# A nanobody against a Rhodanobacteraceae protein, mutation by mutation

The target, a polyketide cyclase/dehydrase/lipid transport protein: MFVPRSPEQVFDMLDDFSVTPKWLDRCIRFQKHQPGPNEVGDAVRYVYLDGLRLGVMEGIITARCRAEHLSCQYADRKMTVSIAFRMRPRGPGTYLTHNVDILPKGFLARLMAPLIRRTLSAQTTSAMVRLRDCLLHIPLHHS

The starting nanobody: QVQLQESGGGLVQPGGSLRLSCAASGTDLGGSANGWYRQAPGKERELVASISSLGLTVYAESVEGRFTISRDNVKNTLYLQMNSLKPEDTAMYYCRDKRNDSWGQGTQVTVSS

Predicted starting complex, target first:
Amino acid sequence: MFVPRSPEQVFDMLDDFSVTPKWLDRCIRFQKHQPGPNEVGDAVRYVYLDGLRLGVMEGIITARCRAEHLSCQYADRKMTVSIAFRMRPRGPGTYLTHNVDILPKGFLARLMAPLIRRTLSAQTTSAMVRLRDCLLHIPLHHS
Amino acid sequence: QVQLQESGGGLVQPGGSLRLSCAASGTDLGGSANGWYRQAPGKERELVASISSLGLTVYAESVEGRFTISRDNVKNTLYLQMNSLKPEDTAMYYCRDKRNDSWGQGTQVTVSS
Repeated sequence: MFVPRSPEQVFDMLDDFSVTPKWLDRCIRFQKHQPGPNEVGDAVRYVYLDGLRLGVMEGIITARCRAEHLSCQYADRKMTVSIAFRMRPRGPGTYLTHNVDILPKGFLARLMAPLIRRTLSAQTTSAMVRLRDCLLHIPLHHS
Repeated sequence: QVQLQESGGGLVQPGGSLRLSCAASGTDLGGSANGWYRQAPGKERELVASISSLGLTVYAESVEGRFTISRDNVKNTLYLQMNSLKPEDTAMYYCRDKRNDSWGQGTQVTVSS
């Protein structure tokens, strides 16, 4: 996805977990409990609405390089989800890629995996559109 | 108070193995994210591996596939199994409880032929 914002602006929004509920569908809370700036190895608590129920995943930041990439892995009792954002400069803007990988836990989760993947794919597409809209509301300036 | 004590460092030949241990008191390691960090002479401290309260792990690219972080919640102890050691792994190794931002004293690992 092309975004007419610098790689730094794209990264800084992704790296600001206080704004994550604005672009990530069904996200209620997205909070890091460790003090200070985000670091690889920091844990994140992700609370989301799954239909009428609340779901919770624990995440961990797996890779982070400003303006280049941000990756996290999330898990609950049923699955592990790996999410990676990569930013490539293109003129004054950014090519943003979003990779999602799902590893179901246990037999029942494996049986439900195709439905889970379809649902996450639809949510990912919606989140990317909303993320672009959030980025378009920041100044066209630089850092 | 929170105290972290590392052990298991030493001198080893390239290709060898060591297992580091970090015994904790004054905190419950299973309730927080914990990590192993290292600092070589003249370099900044870097993350080696981290483990979350639910057991999610992350490794530095330079140690992926060779090192394994684990935690024993009964013994309240964090481990780092280091296999296929290289001279580049020579550093002081520290454990960290990330919730309290607490560090151990460090244990030296030296990989030399």

All structures and binding effects described here come from computation rather than experiment. Numbering is sequential along each chain and follows no antibody scheme.

The site spans several target strands and their neighboring loops. In the binder's second variable loop, CDR2, S50 hydrogen-bonds to the backbone of target G41, while S52, S53 and the L54 backbone bond to target E58. Binder L56, V58 and framework residue L47 cover a largely nonpolar patch around target V40 and I60. In CDR3, R96 and K98 form salt bridges with target E39 and D42, respectively.

## V58A

Binder V58 rests against target V40, I60 and T62. With alanine here, the design is inferior to the start by the score, so the start is kept. The variant cannot be placed reliably, but removing two methyl groups probably leaves the patch poorly covered.

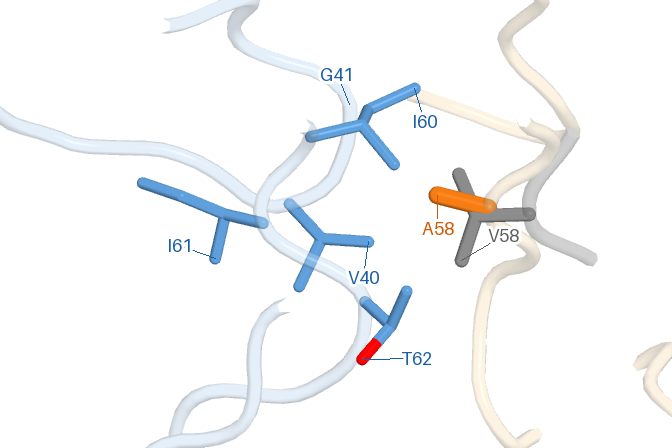
V58A near target V40, I60 and T62, with the old side chain gray, the new one orange and target residues blue. Only one of the repeated predictions is pictured each time, with dashes for its possible hydrogen bonds; the text goes by what most predictions agree on, which may be fewer bonds.

## S52R, S53Y and V58W

Both serines hydrogen-bond to target E58, and the valine lies on the nonpolar patch. This design scores as far inferior to the start. No dependable binding geometry emerges. Three bulky replacements may crowd the interface, though their effects cannot be separated.

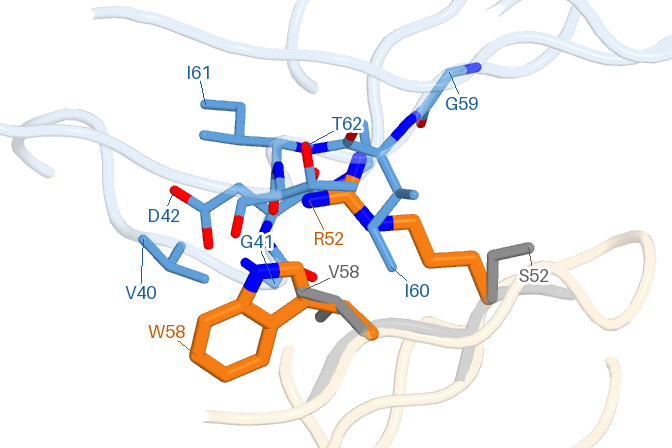
S52R and V58W overlaid on the earlier pose, near target V40, A43 and I60.

## S52A

Binder S52 touches target E58 and hydrogen-bonds to it. Alanine is superior by the score, making this the best design so far. A52 still touches E58, without the bond. Perhaps that bond does not repay the cost of stripping water from a hydroxyl.

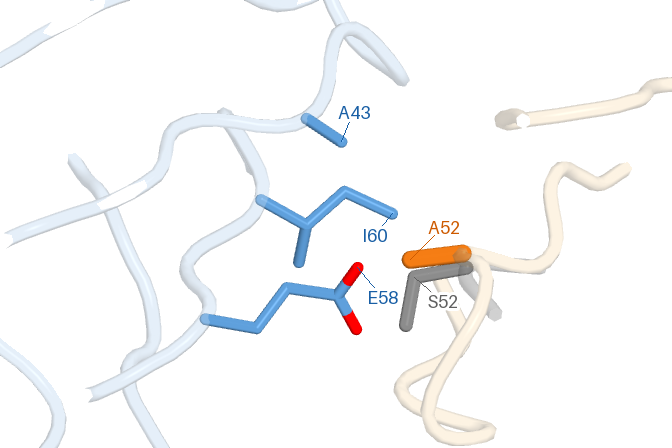
S52A beside target A43, E58 and I60.

## L56S, R96A and K98S

Binder L56 lies across target G59, I60, Q73, Y74 and A75. Binder R96 pairs with target E39, and K98 engages target Q34, V40, G41 and D42. The result is far inferior by the score to the S52A design. Its placement is uncertain, plausibly because nonpolar contact and charge pairing are removed together.

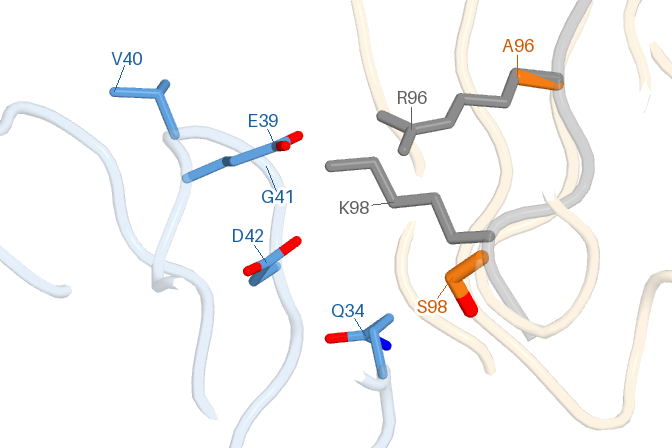
K98S and R96A overlaid on the earlier pose, near target Q34, E39 and D42.

## S50I

Binder S50 sits against target G41, bonding to its backbone. By the score, isoleucine is far inferior, and serine stays. The model finds no convincing arrangement. Isoleucine cannot make a side-chain hydrogen bond and is probably too large for this close approach.

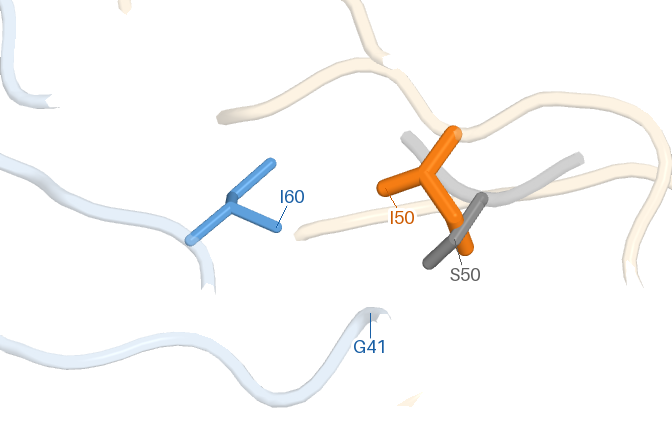
S50I beside target G41 and I60.

## L56S

Binder L56, spanning the target strands that carry I60 and Y74, now changes alone. The design is far inferior by the score, with no trustworthy placement. This mutation is thus damaging even with the CDR3 charges intact, suggesting that leucine is a hydrophobic anchor.

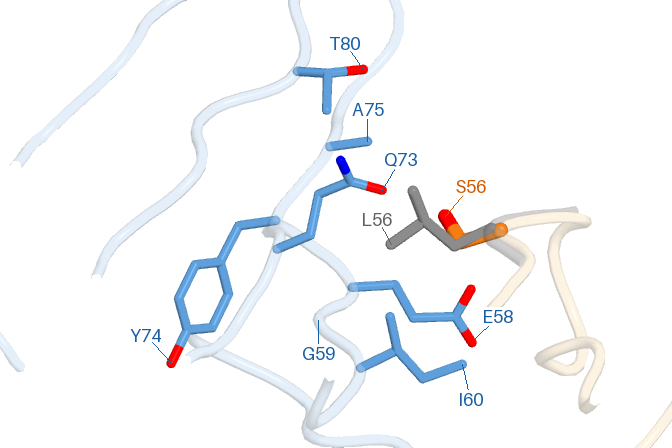
L56S overlaid on the earlier pose, near target G59, I60, Q73, Y74 and A75.

## R99L

Binder R99 only grazes target P35. The score is essentially level, and the S52A design remains the best so far. L99 brushes target H33, Q34 and P35, while binder A33 gains contact with target A43. Position 99 seems too peripheral to matter much.

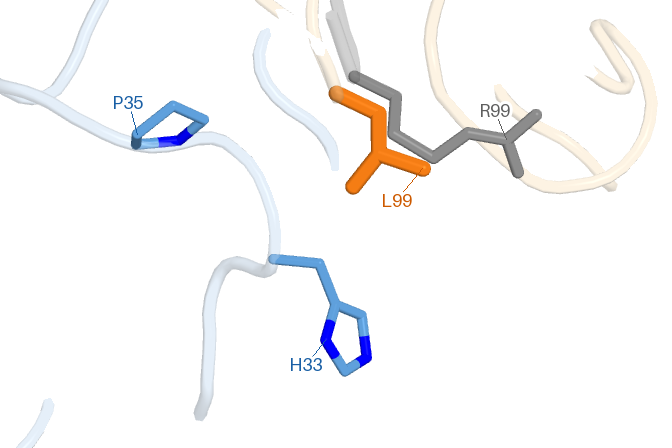
R99L beside target H33 and P35.

## L54F, G55D and D101N

Binder L54 touches target E58 and bonds to it through its backbone. Binder G55 skims E58, and D101 has no consistent partner. Together the mutations are far superior by the score, and all three join S52A in the best design so far.

F54 reaches target E58, A75, D76 and R77, while D55 and N101 make no lasting contact. Binder A33 meets target A43, A52 shifts from target E58 to I60, and S53 trades its hydrogen bonds to E58 for simple contact. The ring's wider reach may explain the gain, but no mutation is tested alone.

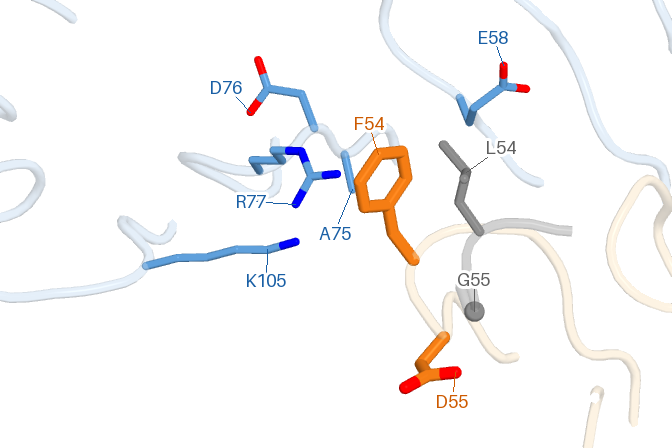
L54F and G55D near target E58, A75, D76 and R77.

## A33S, S53L and F54Q

Binder A33 touches target A43, S53 touches target E58, and F54 extends from E58 to target R77. The design scores about level with the best so far and is not adopted.

S33 bonds to the backbone of target G41, L53 meets target H33 and E58, and Q54 retains only E58. Binder A52 gains target A43, while L56 loses target Y74. Gains may offset losses, or the ring may matter less than its contacts suggest.

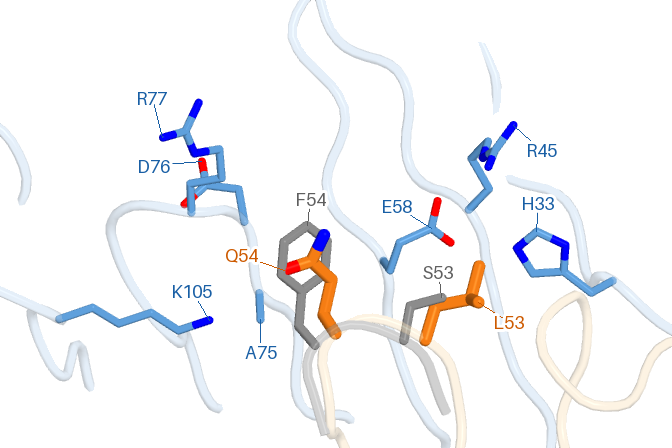
F54Q and S53L near target H33, E58, A75 and R77.

## R96H

Binder R96 forms a salt bridge with target E39. Histidine leaves the score about unchanged, and arginine is retained. H96 has no stable target contact, so the bridge appears dispensable, perhaps because binder K98 by now also pairs with E39.

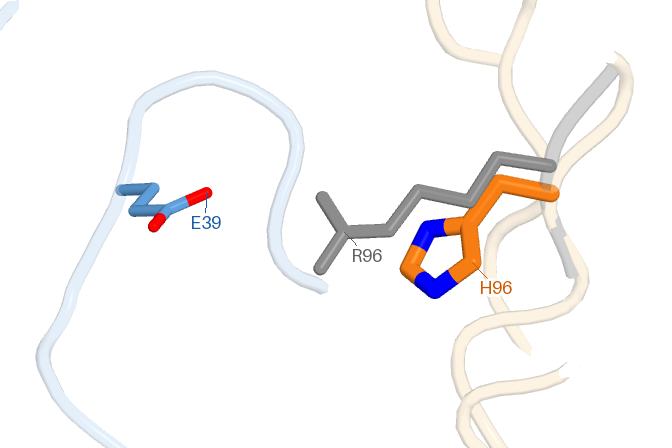
R96H beside target E39.

## S32G, K98R and R99L

Binder S32 has no regular partner, and R99 skims target H33, Q34 and P35. Binder K98 touches target Q34 and G41, pairs with E39 and D42, and bonds to the V40 backbone. The combination is inferior by the score and is dropped.

R98 keeps Q34 and both salt bridges but loses G41 and the backbone bond. L99 settles against target H33, and G32 stays unengaged. Since R99L was neutral earlier, a poorer fit at 98 is plausible, although glycine could also loosen CDR1.

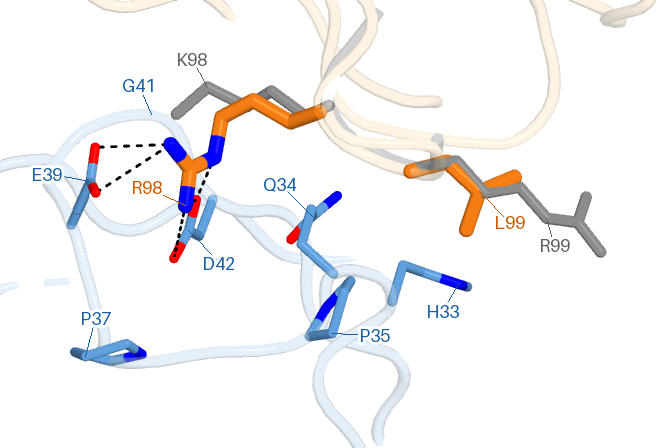
K98R and R99L near target H33, Q34, E39, G41 and D42.

## F54E, L56H and V58T

Binder F54, L56 and V58 cover a stretch from target R77 across I60 to V40. Their replacement gives a far inferior score. The new contacts cannot be assigned with confidence. Polar groups probably suit the nonpolar patch badly, and target E58 and D76 may repel the glutamate.

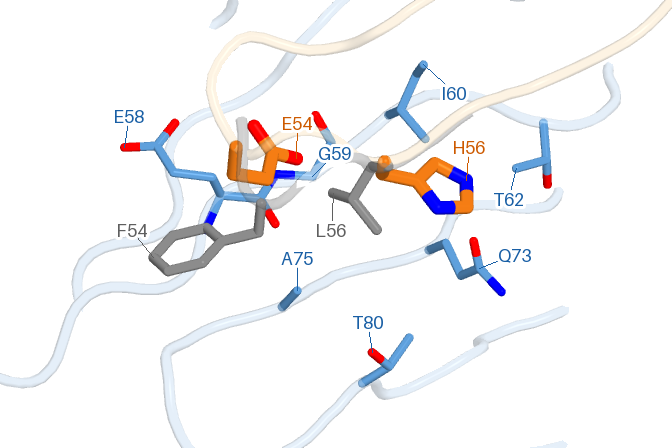
L56H and F54E overlaid on the earlier pose, near target E58, I60, Q73 and A75.

## F54W

Binder F54 lies against target E58, A75, D76 and R77. Tryptophan proves far inferior by the score, so phenylalanine stays.

The binder shifts, with W54 contacting target E58, G59, Y74 and A75 and hydrogen-bonding to Q73. Binder R96 and K98 gain interactions with target Q34, but A33 leaves target A43 and S50 loses its hold on target G41. The larger ring seems to fit only by displacing useful contacts.

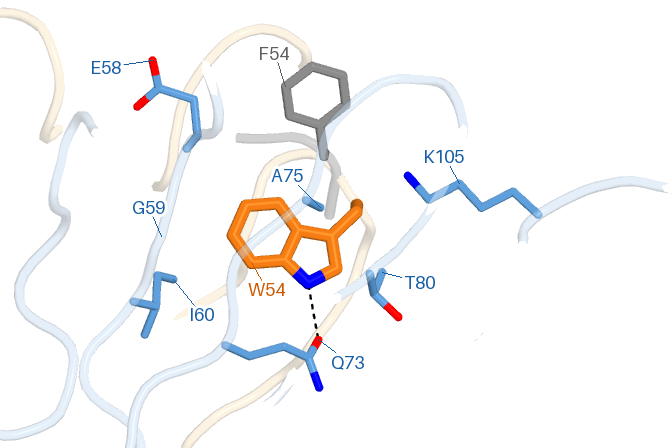
F54W near target E58, G59, Q73 and A75.

## G31L, A52H and R96H

Binder G31 grazes target H33, A52 rests on target I60, and R96 pairs with target E39. Against the best design so far, this one is inferior by the score.

H52 touches target A43 and bonds to E58, while L31 and H96 lack persistent contacts. Binder L56 gains target E58, and A33 loses A43. With R96H neutral alone, crowding at 52 is a reasonable suspect, though G31L may contribute.

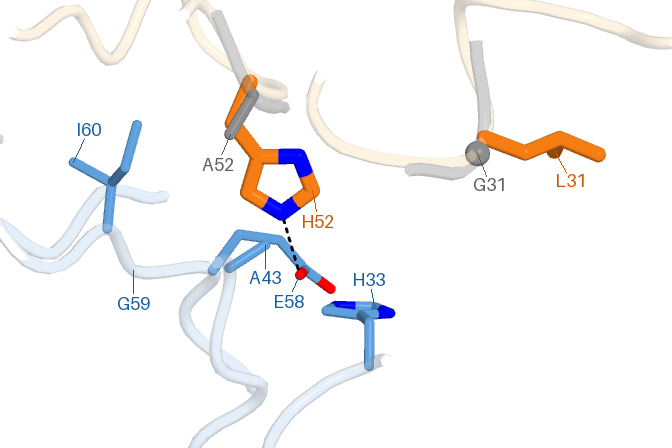
A52H and G31L near target H33, A43, E58 and I60.

## S53A, T57Y and V58M

Binder S53 touches target E58, T57 brushes target I60 and Q73, and V58 covers target V40, I60 and T62. The score rates this design far inferior.

A53 and Y57 keep their predecessors' contacts, and the binder's F54 backbone gains a bond to target K105, but M58 loses I60. Flexible methionine may fit less snugly than valine, although the contacts explain so large a drop only partly.

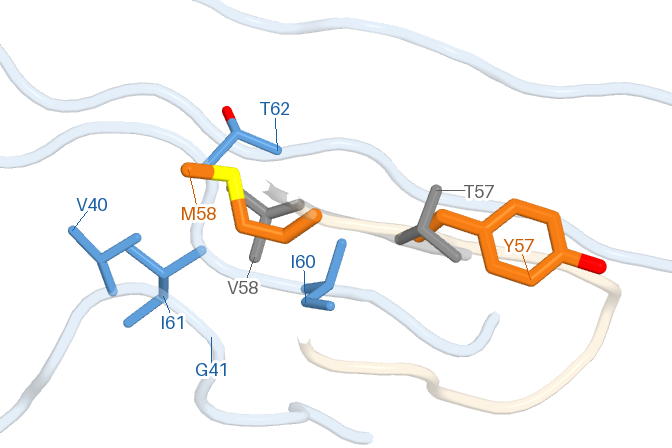
V58M and T57Y near target V40, I60 and T62.

## S53E

Binder S53 lies beside target E58. The glutamate design is comparable by the score and is not carried forward. E53 still touches E58, while binder K98 loses contact with target G41. The like charges may avoid each other by pointing into water.

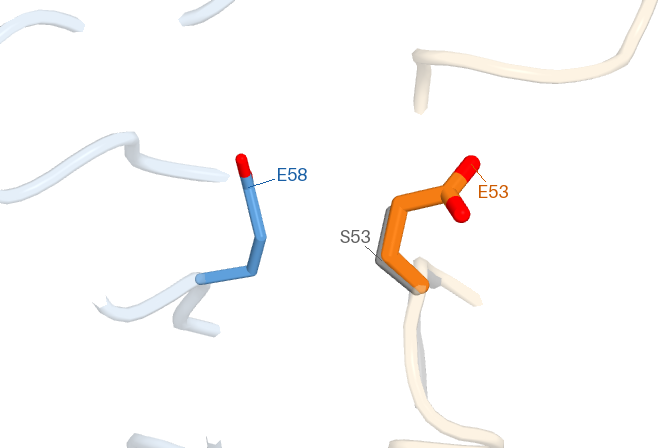
S53E beside target E58.

## The final design: S52A, L54F, G55D and D101N

The overall best design is far superior to the start by the score, and its interface is predicted with moderate confidence.

Its sequence: QVQLQESGGGLVQPGGSLRLSCAASGTDLGGSANGWYRQAPGKERELVASIASFDLTVYAESVEGRFTISRDNVKNTLYLQMNSLKPEDTAMYYCRDKRNNSWGQGTQVTVSS

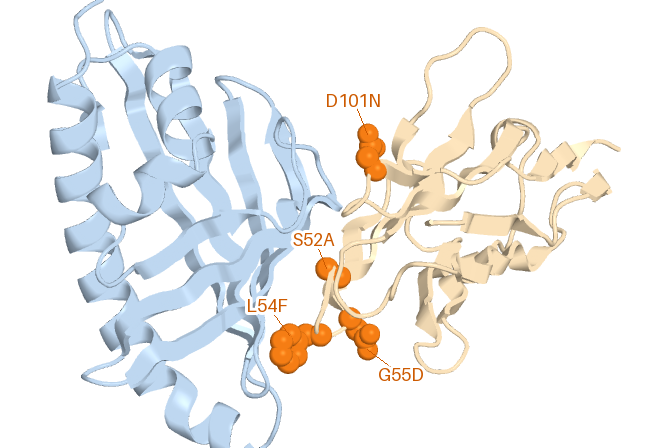
The final complex, with the target pale blue, the binder pale orange and the mutated side chains as orange spheres.

## What this target wants

The predictions favor a closely fitted hydrophobic CDR2. Binder L56 and V58 carry the contact around target I60, and shrinking either is costly. Small residues are favored nearby: serine at 50 to bond with the target's G41 backbone, and alanine at 52. Phenylalanine at 54, together with D55 and N101, belongs to the best combination, though glutamine is tolerated there alongside other changes.

In CDR3, lysine at 98 appears well suited to target E39, D42 and the V40 backbone, although it is never changed alone. Binder positions 53, 96 and 99 tolerate the single mutations tried.

The predictions argue against bulk at 50 and probably 52, tryptophan at 54, and polar replacements at 56. Every design that replaces V58 also fares worse. Overall, fit seems to matter more to predicted binding than added hydrogen bonds do.